Scientist: The target is a HicB-like antitoxin domain-containing protein from the PVC group.

Target sequence: MMSEYIEEEIIVHPIHGMQLSEGYIRKDNSKGFLGCLPGFMPAAGKTIEEVRARLEQAAKRYYGDDVVVDVAPRALAS

Starting minibinder: SVEELFKLLEELKKAIEEGGVIEAFIIMNDIADIMLEDGYFKYAVSEKDKKKIKEELRKLKEDFLKRNKDEEIRKEAIKGFNFLINQ

Folding the sequences together gives this model.
Amino acid sequence: MMSEYIEEEIIVHPIHGMQLSEGYIRKDNSKGFLGCLPGFMPAAGKTIEEVRARLEQAAKRYYGDDVVVDVAPRALAS
Amino acid sequence: SVEELFKLLEELKKAIEEGGVIEAFIIMNDIADIMLEDGYFKYAVSEKDKKKIKEELRKLKEDFLKRNKDEEIRKEAIKGFNFLINQ
Repeated sequence: MMSEYIEEEIIVHPIHGMQLSEGYIRKDNSKGFLGCLPGFMPAAGKTIEEVRARLEQAAKRYYGDDVVVDVAPRALAS
Repeated sequence: SVEELFKLLEELKKAIEEGGVIEAFIIMNDIADIMLEDGYFKYAVSEKDKKKIKEELRKLKEDFLKRNKDEEIRKEAIKGFNFLINQ
């Protein structure tokens, strides 16, 4: 209830293909967001979209231009 | 510019001293943006200035880690500072 941390899932995947990597976003005191991907420099921003876009740029450098980064709710129900 | 890098390093120092974790990471991202500009840091910044910038980053890394004990935050900070230092 008091938790300001809603952990959003970061998914790196090719446009047509299976997930390549997975990370998360932390929210900190309404000051902003920190996006964490294994092996990547952390991305910070005032909005989730800023974080997503920054991580997407980095992911394209590592995996190639045809990957995207999506943010999804962490609780993926079956 | 190199002047902008030194200014951002001072802002980073202040953010770390004030305990602004997200602010520190935002400033580190701004520094990375300047360093990754097409060839700028690698070719346009003098070796003397590169050494000063990297030495300051090492000091700030140590200060950040002394002030922040959350293991996940420390892990992310190590990744971020090492990226900048190795440019």

Colleague: All structures and outcomes here are computed rather than measured, so real binding may differ.

Scientist: What does V21N/G80F do to the binder?

Colleague: It gives a poorer predicted binder. Asn21, in helix 2, only grazes the target's Asp28. In helix 4, Phe80 rests on the target's Met41 and Pro42, which glycine hardly reached, but the binder's Lys79 loses its contact with Pro42 and its hydrogen bond to the target's Leu37 backbone. The ring may crowd its neighbour, though neither replacement is tested alone.

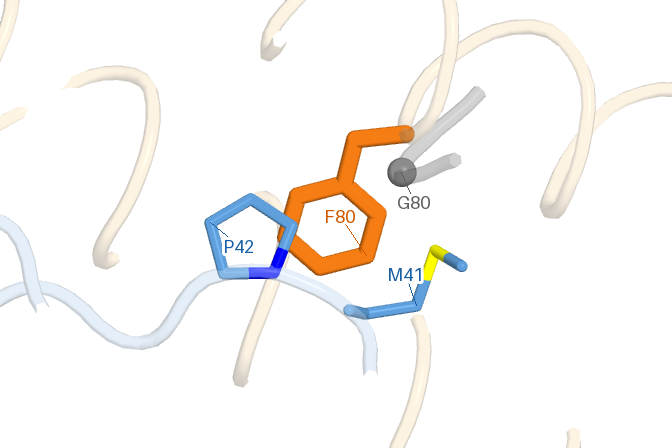
G80F beside the target's Met41 and Pro42, with the old side chain gray, the new one orange and target residues blue. Dashes in these pictures mark polar contacts in a single prediction; the text goes by what most predictions agree on, which may be fewer bonds.

Scientist: And K79Q, in helix 4?

Colleague: That is expected to hurt. Lys79 donates hydrogen bonds to the target's backbone at both Leu37 and Phe40. Glutamine stays against Pro42 but keeps only the Phe40 bond. Lysine's reach and charged tip probably suit this loop's carbonyls better.

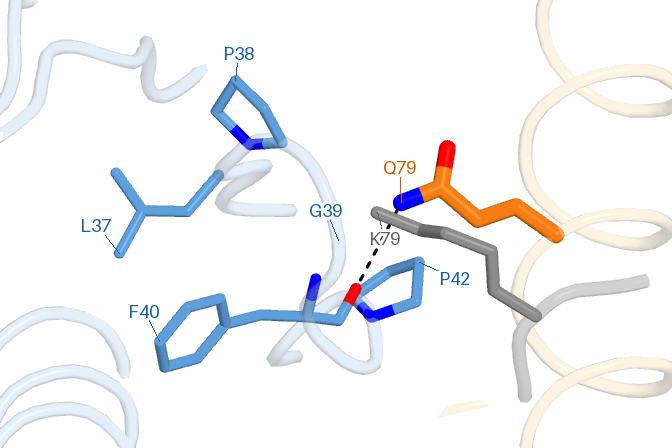
K79Q with the target's Leu37, Phe40 and Pro42.

Scientist: What about E76R, a turn earlier?

Colleague: It is predicted to be very harmful. The binder's Glu76 lies against the target's Cys36 and Pro42, whereas with arginine the complex has no reliable placement. A longer, positive side chain may fit badly so near the target's Arg26.

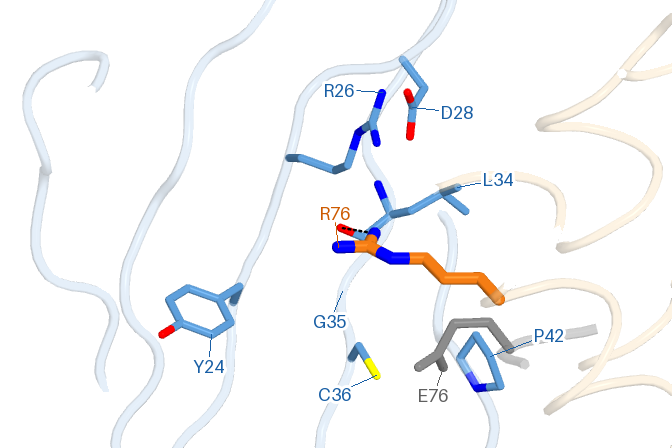
E76R with the target's Arg26, Cys36 and Pro42.

Scientist: How does N29F/L84D fare?

Colleague: It is a far poorer predicted binder, with no dependable binding position. The binder's Asn29, in helix 2, normally hydrogen-bonds to the target's backbone at Pro42 and Ala44 and touches Arg54. Its Leu84, in helix 4, covers the target's Met41. Phenylalanine cannot make those bonds and aspartate is a poor partner for methionine, so either could be responsible.

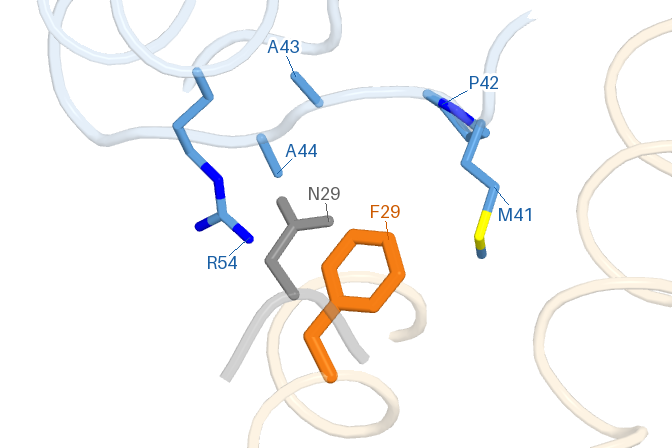
N29F with the target's Pro42, Ala44 and Arg54.

Scientist: What happens with I22A, in helix 2?

Colleague: It is expected to hurt. The binder's Ile22 touches the target's Asp28, Gly32 and Leu34. Alanine keeps the first two and adds a hydrogen bond from its backbone to Asp28, but falls short of Leu34. The methyl group probably fills too little of the space.

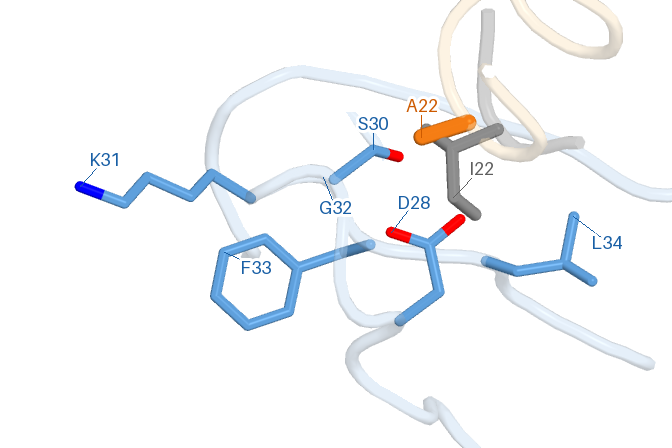
I22A with the target's Asp28, Gly32 and Leu34.

Scientist: And N29E?

Colleague: That is predicted to be very harmful, and the binder's placement becomes uncertain. Glutamate might seem a match for the target's Arg54, but it lacks the amide hydrogens that asparagine can offer to backbone carbonyls. I infer that a negative charge sits badly against the target's Pro42 and Ala44.

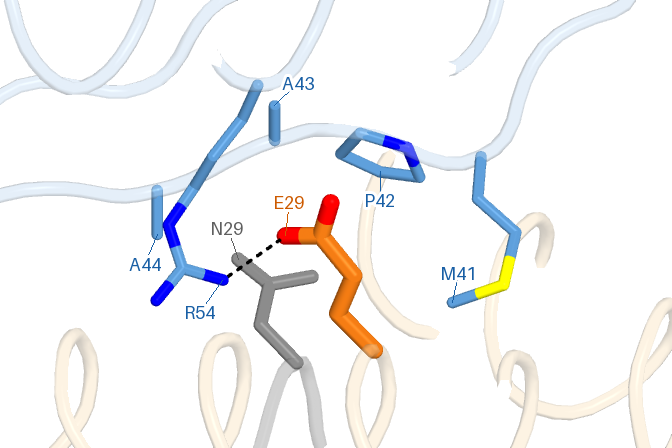
N29E with the target's Pro42, Ala44 and Arg54.

Scientist: Where does I22R/L36Y lead?

Colleague: To a far poorer predicted binder, without a trustworthy complex. Both positions are in helix 2. The binder's Leu36 only brushes the target's Arg61, while its Ile22 has a real seat on the target, but this pair alone cannot assign the blame.

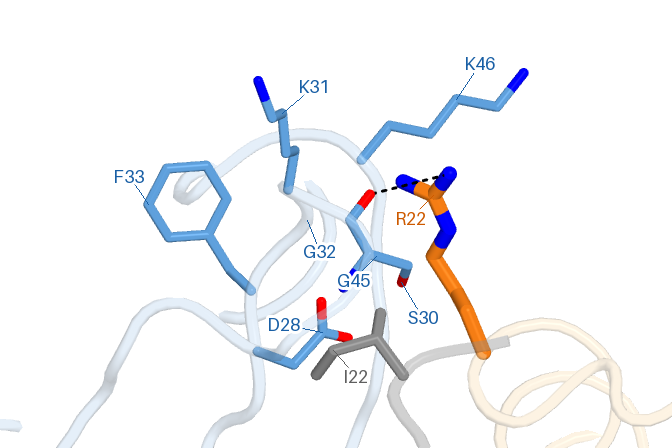
I22R, from I22R/L36Y, with the target's Asp28, Lys31 and Gly32.

Scientist: Then what about I22R alone?

Colleague: It too is expected to hurt badly. Again no convincing complex emerges, so arginine is enough to do the damage. Although the target's Asp28 offers an opposite charge, its Lys31 and Lys46 are also close, and a long, positive side chain may be hard to accommodate.

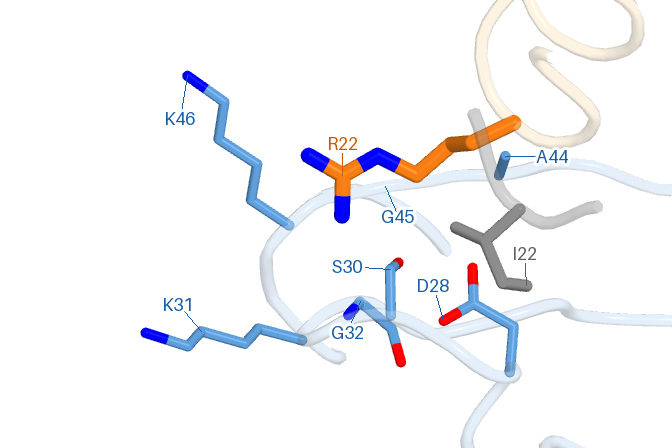
I22R with the target's Asp28, Lys31 and Lys46.

Scientist: What does G20E/F83M do?

Colleague: It makes a better predicted binder and becomes the running best. Glu20, in a binder loop, forms a salt bridge with the target's Lys31, where glycine had no lasting contact. In helix 4, Met83 keeps phenylalanine's contact with the target's Met41 and also reaches Phe40, perhaps because it is more flexible. Either replacement, or both, could explain the gain.

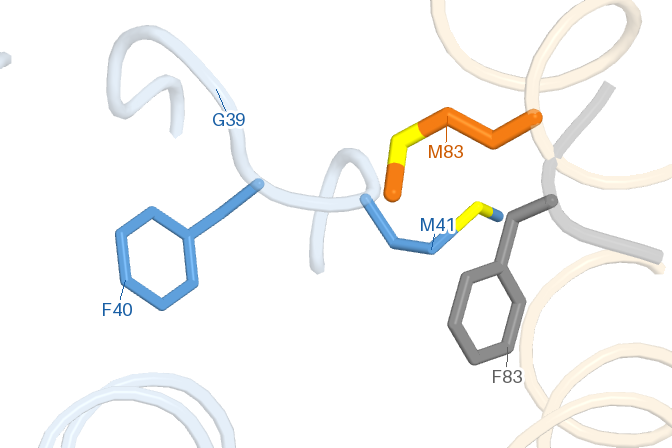
F83M with the target's Phe40 and Met41.

Scientist: On that background, how about E72D/E76Q in helix 4?

Colleague: The pair is predicted to be helpful, and both join the running best. The shorter Asp72 keeps glutamate's contact and hydrogen bond with the target's Tyr24. It also forms a salt bridge to Arg26, present in the starting design but missing from the previous running best. Gln76 stays against the target's Leu34, Cys36 and Pro42 and adds its own hydrogen bond to Tyr24. That polar network plausibly matters, but the credit cannot be divided.

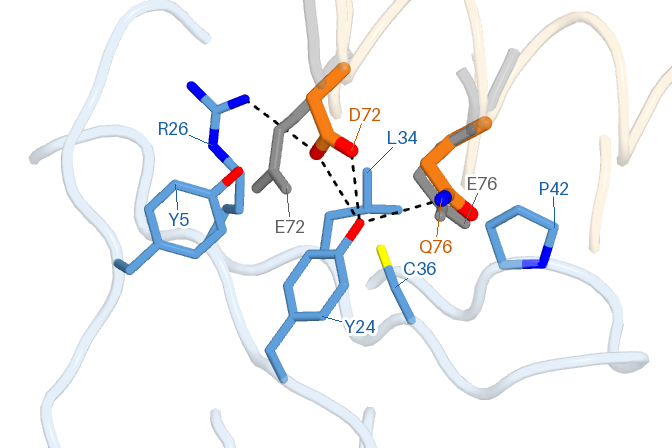
E72D/E76Q with the target's Tyr24, Arg26, Leu34, Cys36 and Pro42.

Scientist: And L36V/I73T?

Colleague: That variant is a poorer predicted binder. The binder's Val36 loses leucine's faint contact with the target's Met41. In helix 4, Thr73 trades isoleucine's contact with the target's Met1 for a hydrogen bond to Arg26. Lost nonpolar surface may outweigh the new bond, or valine may suit a helix less well; the contacts don't settle it.

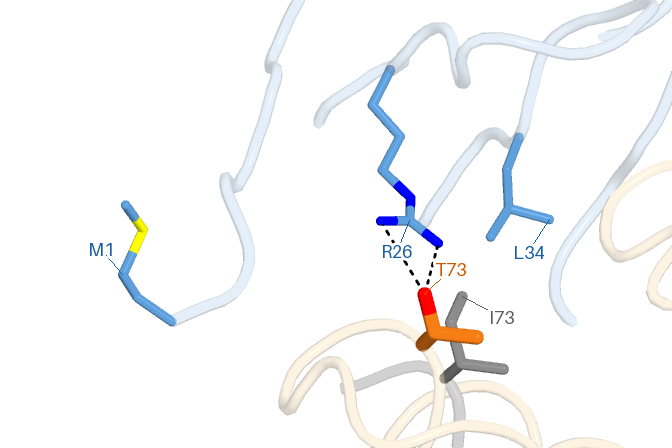
I73T with the target's Met1 and Arg26.

Scientist: What comes of N29Y?

Colleague: It is expected to hurt. Tyrosine spreads across the target's Met41, Pro42, Ala43 and Arg54 and hydrogen-bonds to the Arg54 backbone, but gives up asparagine's bonds to Pro42 and Ala44. Wider contact apparently cannot replace them, which fits the phenylalanine and glutamate variants too.

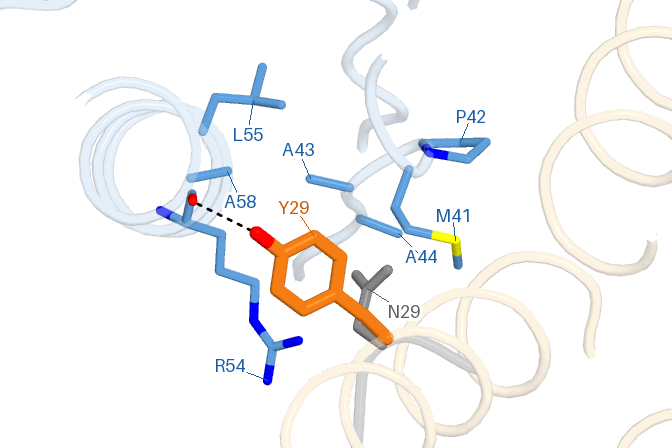
N29Y with the target's Met41, Pro42, Ala43, Ala44 and Arg54.

Scientist: How does I22H turn out?

Colleague: It is predicted to be helpful and is carried into the running best. Isoleucine here touches the target's Met1, Asp28, Lys31, Gly32 and Phe33. Histidine hydrogen-bonds to Asp28, stays against Lys31 and Gly32, and reaches Gly45 and Lys46. The binder's Asp70 also gains a hydrogen bond to the target's Asn29. A compact polar ring seems to fill more space than alanine without arginine's length or fixed charge.

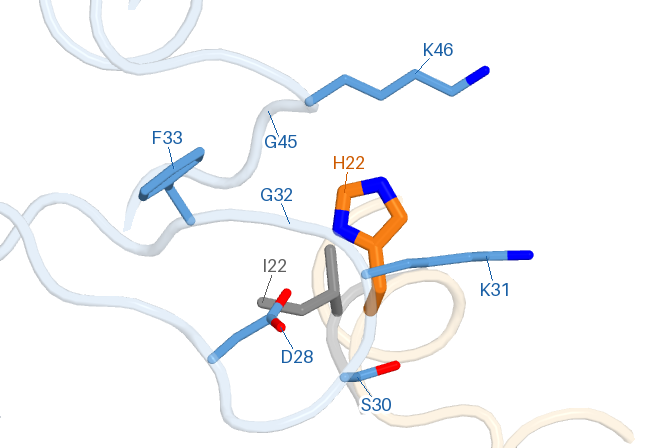
I22H with the target's Asp28, Lys31, Gly32, Gly45 and Lys46.

Scientist: What about L84R?

Colleague: That is a far poorer predicted binder. Leucine lies against the target's Met41, while arginine scarcely meets it. This methionine appears to want nonpolar cover, which is also consistent with the variant containing L84D.

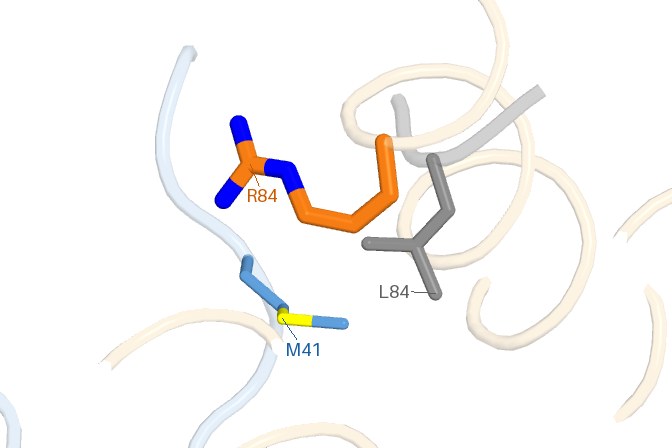
L84R with the target's Met41.

Scientist: And D70Y, in the loop before helix 4?

Colleague: It is predicted to be very harmful. The binder's Asp70 makes a salt bridge with the target's Arg26 and a hydrogen bond with the target's Asn29. Tyrosine loses both and only skims Tyr5 and Arg26, suggesting that the carboxylate is what counts.

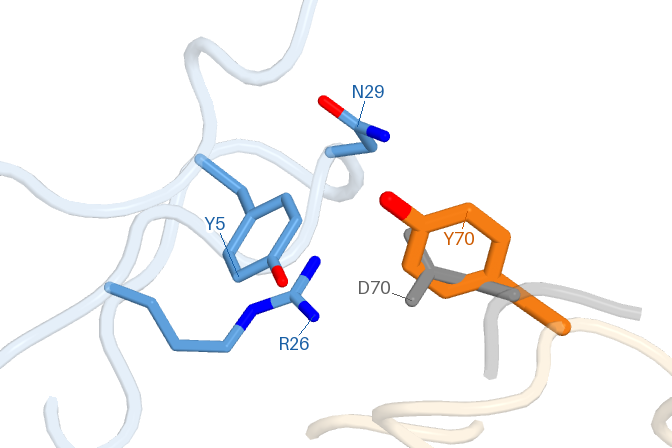
D70Y with the target's Tyr5, Arg26 and Asn29.

Scientist: What does D72Y/M83S give?

Colleague: A far poorer predicted binder, whose position on the target is unresolved. Tyrosine removes the acid that links the binder to the target's Tyr24 and Arg26, and serine is probably too short and polar to cover the target's Phe40 and Met41. Both ends of helix 4 change, so their effects are entangled.

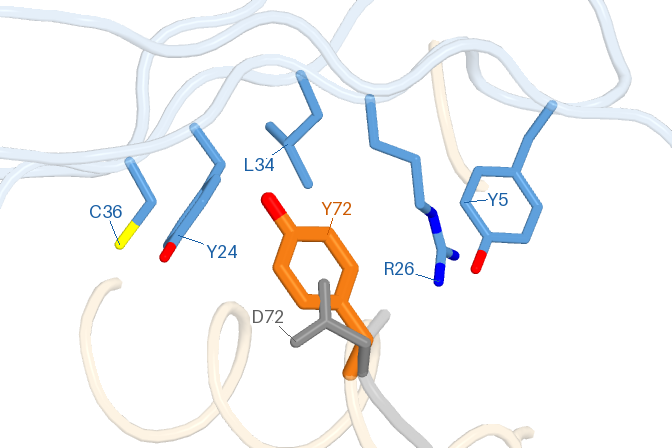
D72Y with the target's Tyr5, Tyr24 and Arg26.

Scientist: How does H22Y compare?

Colleague: It is expected to hurt a great deal. Tyrosine touches the target's Asp28, Lys31, Gly32, Phe33 and Leu34, but loses histidine's hydrogen bond to Asp28 and its contacts with Gly45 and Lys46. The bond between the binder's Asp70 and the target's Asn29 goes too. The larger ring presumably cannot sit as histidine does.

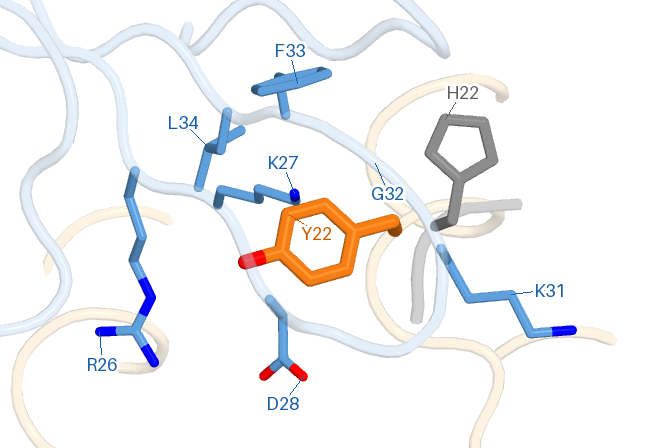
H22Y with the target's Asp28, Lys31, Gly32, Phe33 and Leu34.

Scientist: And M83N?

Colleague: It is predicted to be very harmful. Asparagine still meets the target's Met41 but no longer reaches Phe40. The starting phenylalanine also missed Phe40, so the size of the drop may owe more to placing a short, polar amide on a greasy patch.

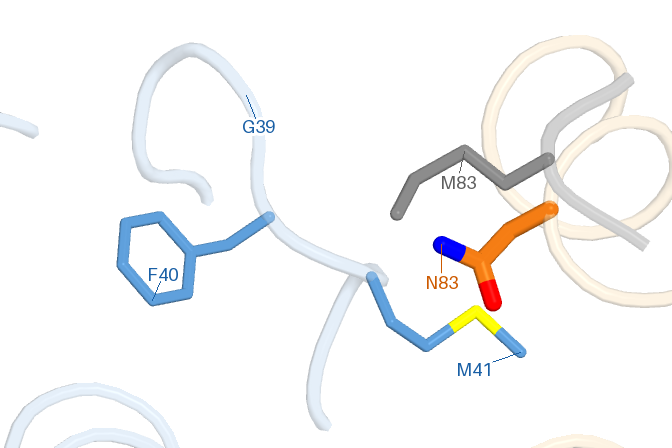
M83N with the target's Phe40 and Met41.

Scientist: What happens with D72P?

Colleague: It is expected to hurt severely, and no credible complex remains. Proline cannot reproduce aspartate's hydrogen bond to the target's Tyr24 or its salt bridge to Arg26, and it may also distort helix 4. Losing that acid is what it shares with the variant containing D72Y.

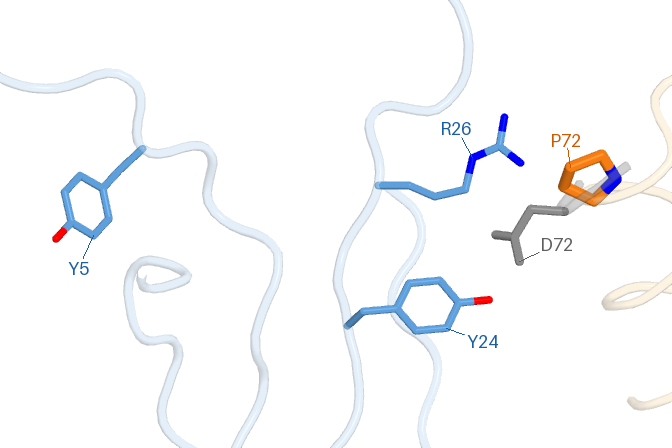
D72P with the target's Tyr5, Tyr24 and Arg26.

Scientist: Which design is best overall?

Colleague: The one carrying G20E/I22H/E72D/E76Q/F83M. It is a far better predicted binder than the start, and its interface is modelled with confidence, although the salt bridge from the binder's Glu20 does not persist in it.

Final sequence: SVEELFKLLEELKKAIEEGEVHEAFIIMNDIADIMLEDGYFKYAVSEKDKKKIKEELRKLKEDFLKRNKDEDIRKQAIKGFNMLINQ

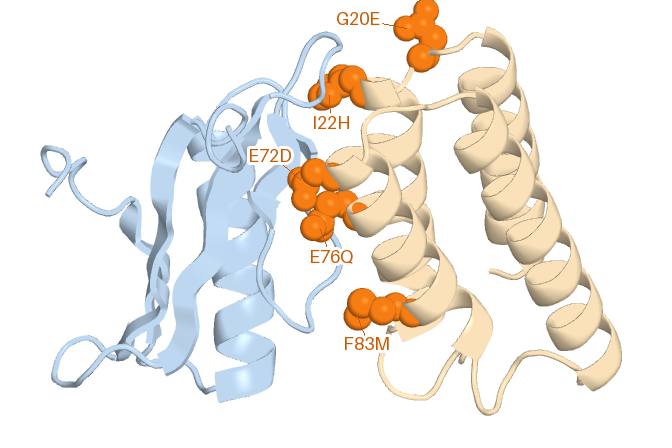
The final complex, with the target pale blue, the binder pale orange and side chains that differ from the start as orange spheres.

Scientist: So what does this target want from a binder?

Colleague: In helix 2, the predictions favor histidine at position 22, bonded to the target's Asp28, and asparagine at 29, bonded to the backbone of Pro42 and Ala44. The binder's Phe25, Ile26 and Ala32 add nonpolar contact and its Asp33 pairs with the target's Arg54, though none of these is varied.

In and just before helix 4, they favor aspartates at 70 and 72 for the target's Arg26, with Asp72 and Gln76 both bonding to the target's Tyr24. Lysine at 79 holds the target's backbone at Leu37 and Phe40, while methionine at 83 and leucine at 84 cover the target's Met41.

They disfavor arginine at binder positions 22, 76 and 84, alanine or tyrosine at 22, polar side chains at 83, and losing the acid at 70 or 72. Above all, they argue against trading well-placed hydrogen bonds for aromatic bulk.